A proline on a surface loop sits at the center of this binding site, with side chains from two binder helices gathered around it. The target is haloacid dehalogenase-like hydrolase domain-containing protein 2 from Bacillariophycidae, and its partner is a 93-residue minibinder. Every complex here is a model, and every binding outcome is a prediction drawn from it, not a measurement.

Target sequence: MTSSSANILPKQGSTGIRAVLLDLSGTLHIGDKPIPGALAAVQQLQSHPNLQVRFLTNTSKSSSEELLNQLTSMGFSVEPEHLITSVLATRNYLQRNNLRPFCIMEDVRDFVGHVPLDPPHDCVVVGLAPSKLNYEHLNSAFRILRNDDHDTKKPSPLIAIHRANYLRDVDGELSLGPGPFVTALESTTNISAVVMGKPSRAFFESTAVDDIPLSETCMIGDDALQDIQGAIDAGMGAAILVQTGKYLAGDEGKLKEGSTRVCPSIVEATQIILEQCTRAAS

Starting binder: MSAEELAREVIEQIEAAVEEARASPSSTPEDVRELESLLRFARWLLRMAEAGEDEDDVEFYLRYARVQARRTVNGGEDSEDTEDDLAYLRASN

Structure prediction before any mutation:
């Protein structure tokens, strides 16, 4: 049970972890099957009176409704507002920054009623949108990003839901992702995209739970760089790498200094969190 | 066959796959690391079986790990040897 990486995780004083972010695939389940012990572990975290739990995925191939149904069918109890996807994180970022986006996206339904979509636009959002990744839409985006005639002098942010260069398509071939188009817009405007996915700081900041600081938040995931190092770099107080899912032997060697632990699974990670939990200020 | 007995069988089989991959010029270092991770996972599943935790899920994941190990050794292809496991996985989904 002892691990040399356990000696790196600093003791948090009496103010322990108050929020836990749980990665999905590879941490709680693979496909439609829960990792053994995961249902009970999540239930223990959710039942703790001083702990907030959120569910996190970098990019969803399914709608948020389909993902919630999948989790529920496996036995997890997940409130819709506790699920964070890259699209929903983008929506939260837009709301928090009072932004009115020009959207190069196939489907904006998650934004309708949540952010203003009509002109005038003050930022650009890019996702995978084959029907809209064309000269007309990219040129419109370019003009918004240049924004040379606005006297406010506020930058017009470029926001990428993700920026993968390639995707495996339904026919089994590789297809272009949105990344090359994000790069084209960056190169012509000298604007660096805010990427709304792990391991970006902006993504982790968008996952903030109420008034709980990231320094009191723990990330649990199976990817050393995207989940663990990303969370620590964003200022999270702890991160736990589980040895399920994407984990390969030796991955902990990729981690820099920080409050990190390595555990066989979510079961062991849960016990670490419960030991470090503190009651809220009482 | 109990989940514990299955775990010991799967562990032995993946151990053999690790040794085969280390000796094979057609196996990549990533193949070896994948097999080593599956072996660690199977050993953890044995501990879950010994504790009596979620035995149906443990059996599912043991058969899943065995399928993945065989695919890794066979360059991604399924073989006749995986058919019983695949049938179990389909029926359990």
């Amino acid at each position: 049970m002892t691990s040399s990486s356990a000696n790196i995780l600093p003791k948090q004083g009496s103010t322990g972890i108050r929020a836990v972010l749980l990665d999905l695939s590879g941490t709680l389940h693979i496909g439609d099957k829960p990792i053994p012990g995961a249902l009970a572990a999540v239930q223990q975290l959710q039942s703790h009176p001083n702990l907030q739990v959120r569910f996190l995925t970098n990019t969803s191939k399914s709608s948020s409704e389909e993902l919630l149904n999948q989790l529920t069918s496996m036995g997890f109890s997940v409130e819709p507002e506790h699920l964070i996807t890259s699209v929903l994180a983008t929506r939260n970022y837009l709301q928090r920054n009072n932004l009115r986006p020009f959207c190069i996206m196939e489907d904006v339904r998650d934004f309708v009623g949540h952010v203003p979509l009509d002109p005038p636009h003050d930022c650009v959002v890019v996702g995978l949108a084959p029907s809209k990744l064309n000269y007309e839409h990219l040129n419109s985006a370019f003009r918004i990003l240049r924004n040379d005639d606005h006297d406010t002098k506020k930058p017009s942010p470029l926001i990428a839901i993700h920026r993968a260069n390639y995707l495996r398509d339904v026919d089994g071939e590789l297809s272009l992702g949105p990344g090359p188009f994000v790069t084209a817009l960056e190169s012509t405007t000298n604007i660096s995209a805010v990427v709304m996915g792990k391991p970006s700081r902006a993504f982790f900041e968008s996952t903030a739970v109420d008034d709980i600081p990231l320094s009191e938040t723990c990330m649990i995931g199976d990817d050393a760089l995207q989940d663990i190092q990303g969370a620590i770099d964003a200022g999270m107080g702890a991160a736990i790498l589980v040895q399920t899912g994407k984990y390969l032997a030796g991955d902990e060697g990729k981690l820099k200094e920080g409050s990190t632990r390595v555990c066989p699974s979510i079961v062991e990670a849960t016990q670490i969190i419960l030991e470090q939990c503190t009651r809220a200020a009482s | 066959m109990s989940a514990e007995e299955l775990a010991r069988e799967v562990i032995e089989q993946i151990e053999a796959a690790v040794e085969e991959a280390r000796a094979s010029p057609s196996s990549t270092p990533e193949d070896v690391r994948e097999l080593e991770s599956l072996l660690r996972f199977a050993r953890w599943l044995l501990r879950m079986a010994e504790a009596g935790e979620d035995e149906d899920d443990v059996e599912f994941y043991l058969r899943y790990a065995r399928v993945q190990a065989r695919r890794t050794v066979n360059g991604g292809e399924d073989s006749e040897d995986t058919e019983d496991d695949l049938a179990y996985l389909r029926a359990s989904n």

That proline, Pro36, shares its loop with Ile30, Lys33, Pro34 and Ile35, and the binder's third helix lies against them. The second helix reaches from Pro36 to another stretch of the target, running from Gln243 to Asp251. Each mutant is made from, and compared with, the parent, meaning the best design so far.

The first mutant combines Arg47Ile and Tyr61Glu. The binder's Arg47, on helix 2, only grazes the target's Pro264. Tyr61, on helix 3, lies against Ile30 and the run from Lys33 to Pro36, hydrogen bonding to the backbone of Ile30 and Lys33. Think of this pair as a large downgrade to predicted binding. The model cannot place the mutant reliably. A charge in a largely nonpolar spot is a plausible cause, but either mutation could be responsible.

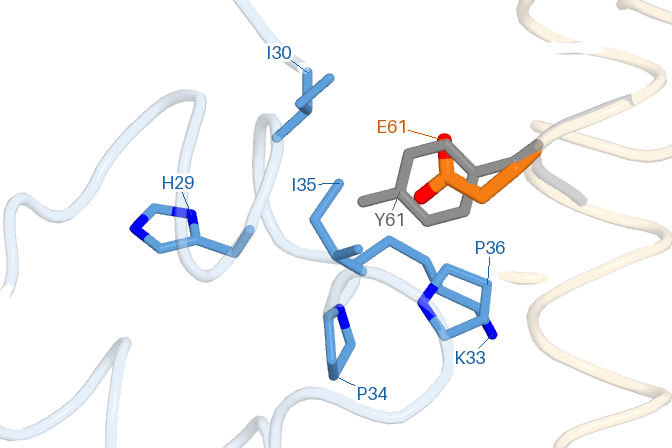
Tyr61Glu laid onto the parent's pose, with the old side chain in gray, the new one in orange, and target residues including Ile30, Lys33 and Pro36 in blue. Each close-up shows one of several predicted models, with close polar atoms joined by dashes; the discussion ignores those that don't recur across predictions.

Arg47Glu reverses the charge of the binder residue that brushes Pro264. With this mutation, predicted binding comes out far weaker than for the parent, and no trustworthy pose emerges. So faint a contact doesn't explain the loss, though the new acid might be repelled by the target's Glu268.

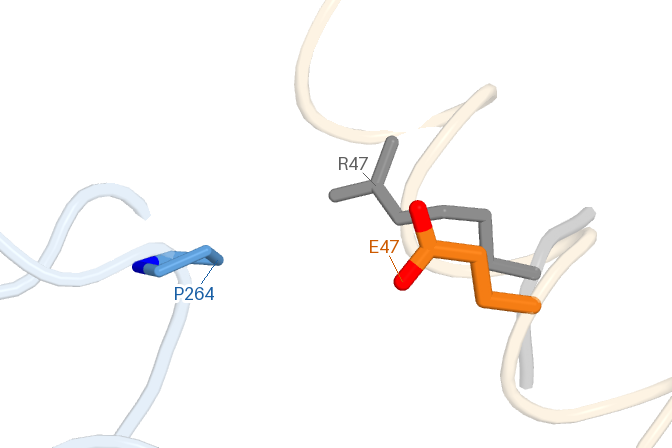
Arg47Glu, shown with the target's Pro264.

Next the binder is changed by Tyr61Ile, which swaps the ring lying along the Pro36 loop for a branched hydrocarbon. What follows is a severe predicted impairment, with no dependable placement on the target. Hydrophobicity alone seems insufficient here, perhaps because isoleucine lacks the ring's reach and flat face.

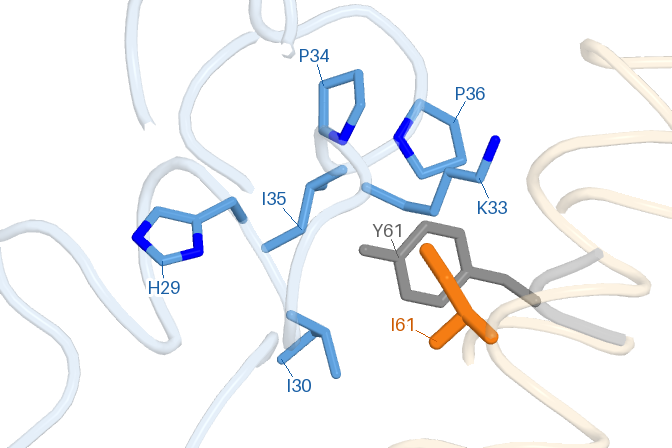
Tyr61Ile beside the target's His29, Ile30 and Lys33 through Pro36.

Ser37Trp enlarges a small helix 2 residue that touches the target's Leu248 and hydrogen bonds to the backbone of Tyr247 and Ala249. Set against the parent, its modeled binding is judged much worse, and its pose is uncertain. Serine probably suits this close approach to the target's backbone, where tryptophan would struggle to fit or make the same bonds.

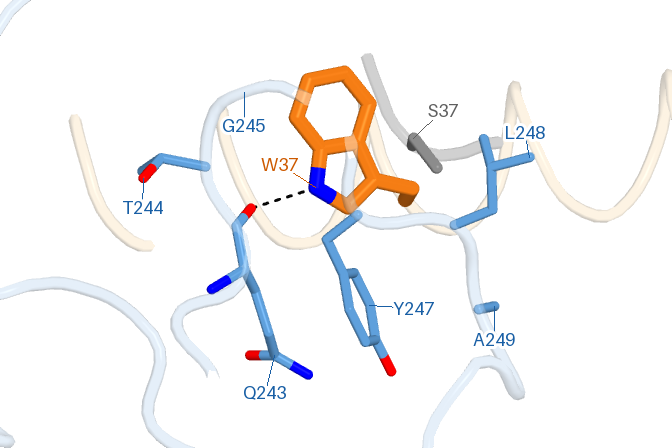
Ser37Trp with target residues including Tyr247, Leu248 and Ala249.

Tyr61Asn puts a short amide in place of the tyrosine that rests on the Pro36 loop and bonds to its backbone. Carrying it, the modeled complex appears far less stable than the parent's. No clear binding position emerges. Asparagine can form hydrogen bonds, but likely covers too little of the loop.

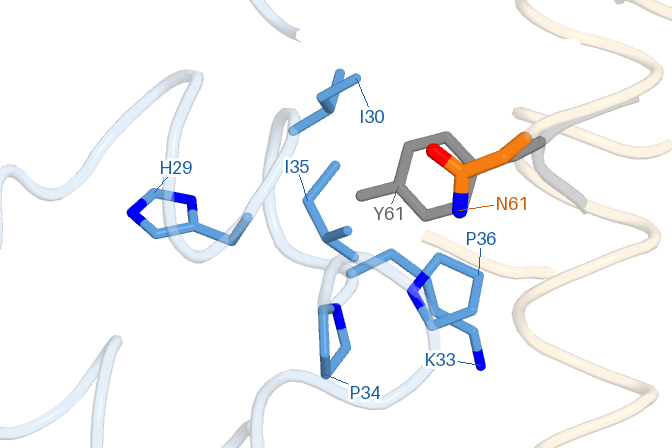
Tyr61Asn and the target loop around Ile30, Lys33 and Pro36.

Tyr61Phe removes the hydroxyl from the same tyrosine, the group that can bond to the backbone of the target's Ile30 and Lys33. Think of it as a major upgrade to predicted binding, and as the new parent. Phe61 loses the hydrogen bonds but still lies against Ile30 and Lys33 through Pro36. The ring seems to be what matters, and the hydroxyl's bonds may not have repaid the cost of taking it out of water.

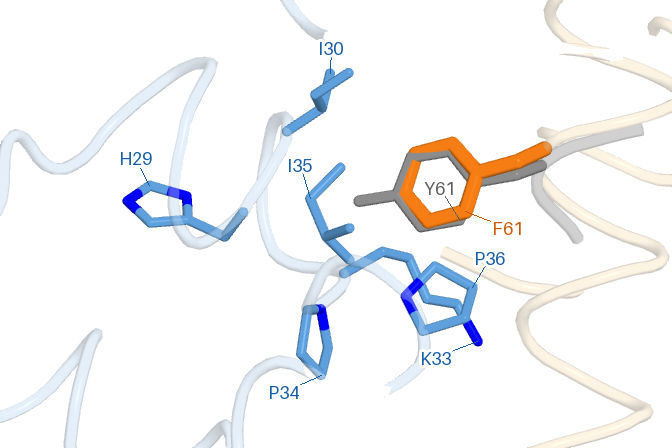
Tyr61Phe alongside the target's His29, Ile30 and Lys33 through Pro36.

Phe41Gln replaces a helix 2 ring that leans on the target's Thr244. With glutamine there, computed binding comes out much weaker than for the parent. The model finds no convincing arrangement, which suggests that nonpolar bulk here supports the interface, the binder's own fold, or both.

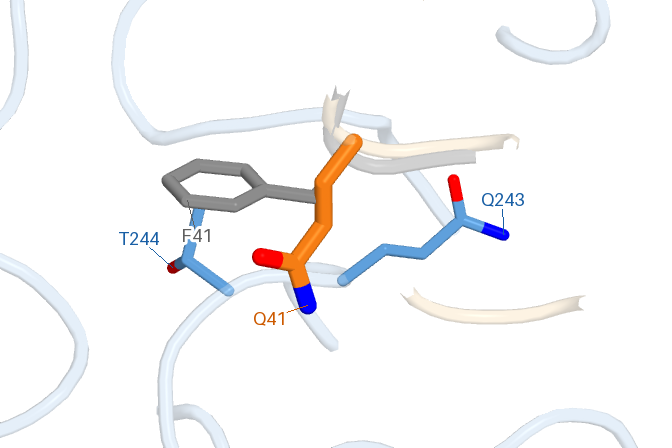
Phe41Gln near the target's Gln243 and Thr244.

Helix 3 is changed by Phe60Trp, at a residue that rests against the target's Lys33. What follows for predicted binding is enhancement, and the mutation is carried forward. Trp60 touches the same lysine, and its broader ring may cover more of that side chain's hydrocarbon stem.

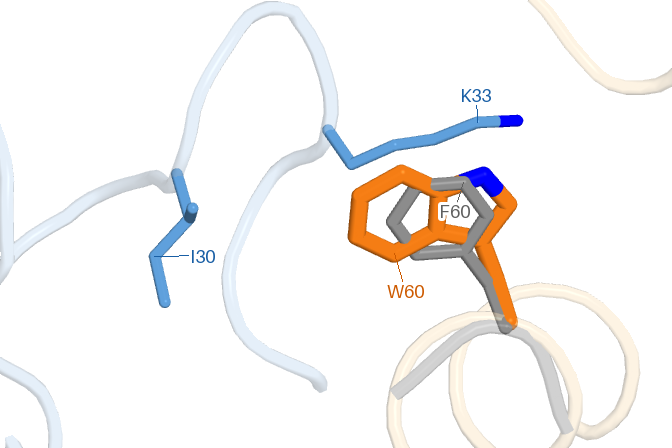
Phe60Trp with the target's Ile30 and Lys33.

Met48Trp and Trp60Asp come together, altering a helix 2 contact with the target's Pro36 and the ring against Lys33. Compared with the parent, this mutant is predicted to bind far worse. It has no reliable pose. Tryptophan may crowd Pro36, and aspartate gives up the aromatic surface even though its charge complements lysine, but the two effects can't be separated.

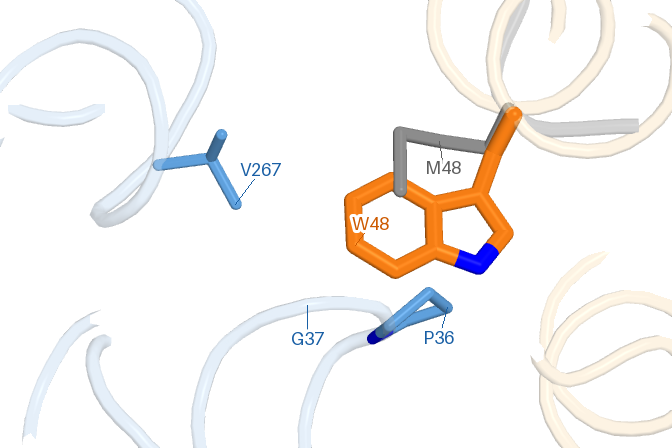
Met48Trp laid onto the parent's pose, with the target's Pro36, Gly37 and Val267.

Trp44Asn shrinks a helix 2 residue that touches the target's Ile35, Pro36, Pro264 and Ser265 and hydrogen bonds to Glu268. With asparagine in its place, the computed complex appears much less stable than the parent's, and its geometry is unresolved. Tryptophan spans two separate segments of the target, which asparagine is probably too small to do.

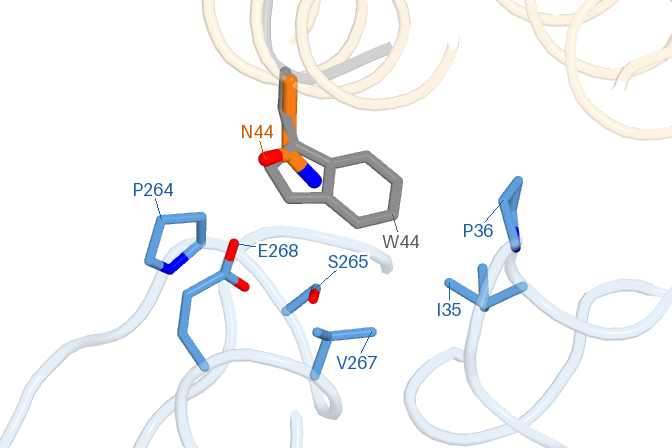
Trp44Asn laid onto the parent's pose, among target residues including Ile35, Pro36, Pro264 and Glu268.

Arg40Leu is paired with Glu77Lys. The binder's Arg40, on helix 2, sits against the target's Gln243, while Glu77 is in a loop with no lasting target contact. Think of the pair as an upgrade to modeled binding, so both mutations join the parent. Leu40 only skims Gln243 and Tyr247, and Lys77 finds no regular partner. These contacts don't explain the gain, and neither mutation can claim it alone.

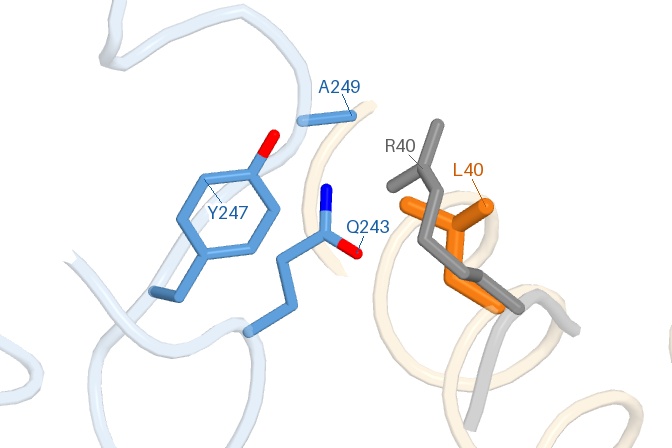
Arg40Leu beside the target's Gln243, Tyr247 and Ala249.

Arg47Tyr brings a ring to the binder position that grazes Pro264. With it, predicted binding comes out about equal to the parent's, and the arginine stays. Tyr47 makes only glancing contact with the target's Glu268. A positive charge seems unnecessary here, so the earlier trouble with glutamate more likely came from adding an acid.

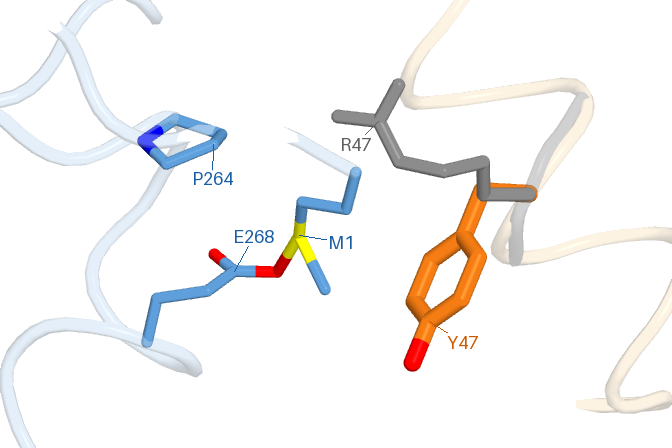
Arg47Tyr with the target's Met1, Pro264 and Glu268.

The binder is then changed by Arg33Ala and Glu53Lys. Arg33, on helix 2, touches the target's Leu248 and forms a salt bridge with Asp251, but also sits near the like-charged Lys254. Glu53 is a loop residue without a persistent target contact. The predicted result is no net effect, so the parent stands. Ala33 just brushes Leu248 and Ala249, Lys53 remains unengaged, and the binder's Ser37 picks up contact with Leu248. Losing an attraction and a repulsion together may roughly balance out, although the second mutation clouds that reading.

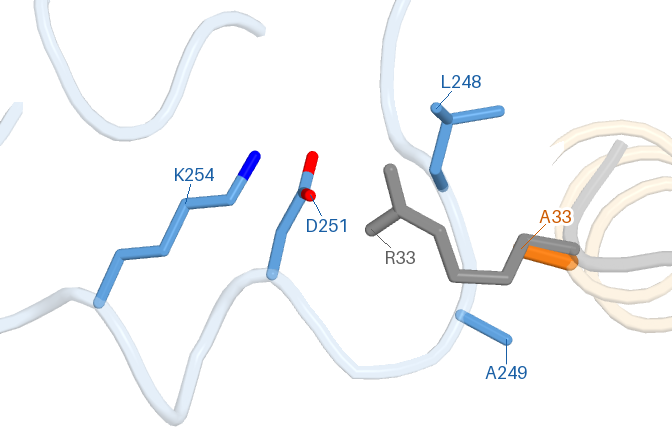
Arg33Ala and the target's Leu248, Ala249, Asp251 and Lys254.

Phe61Gln substitutes a flexible amide for the ring covering the target's Ile30 and Lys33 through Pro36. Weighed against the parent, its computed binding is judged far worse. Gln61 still touches Ile30 and hydrogen bonds to the backbone of Lys33 and Pro34, while the binder's Phe41 gains contact with Ile30 and Ile35. These additions apparently cannot replace a ring lying along the loop.

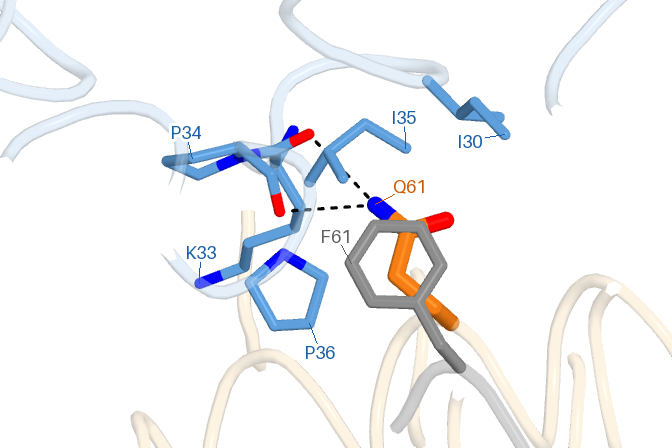
Phe61Gln against the target's Ile30 and Lys33 through Pro36.

The best design overall carries Arg40Leu, Phe60Trp, Tyr61Phe and Glu77Lys. It is predicted to bind far better than the starting binder, and its interface is modeled with confidence.

Final binder: MSAEELAREVIEQIEAAVEEARASPSSTPEDVRELESLLLFARWLLRMAEAGEDEDDVEWFLRYARVQARRTVNGGKDSEDTEDDLAYLRASN

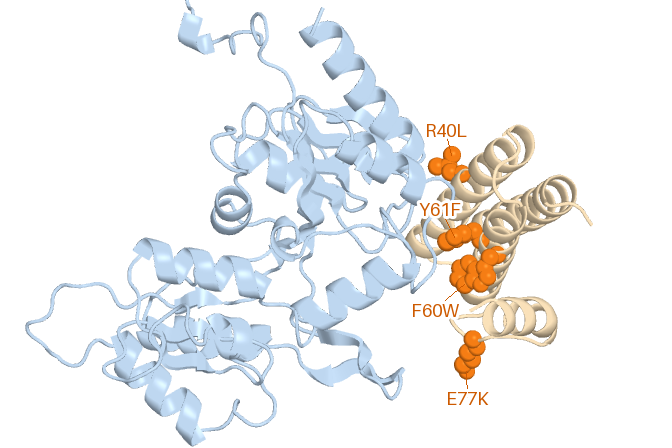
The final complex, with the target in pale blue, the binder in pale orange, and side chains that differ from the start as orange spheres.

For this target, the predictions favor a nonpolar, largely aromatic surface around the Pro36 loop. Binder position 61 does best with phenylalanine, well ahead of tyrosine, and poorly with the aliphatic and polar replacements tried. Tryptophan is preferred at 60, against the target's Lys33, and the binder's Trp44 and Phe41 are both worth keeping as large rings. Leu45, Met48 and Val58 complete the binder's cover over Pro36, though none was tested alone.

At the other end of the site, the models favor a small hydrogen-bonding residue, the binder's Ser37, against the backbone of Tyr247 and Ala249. Binder positions 33 and 47 look more forgiving. The changes to avoid are bulk at 37, an acid at 47, and polar side chains in place of the rings at 41, 44 and 61.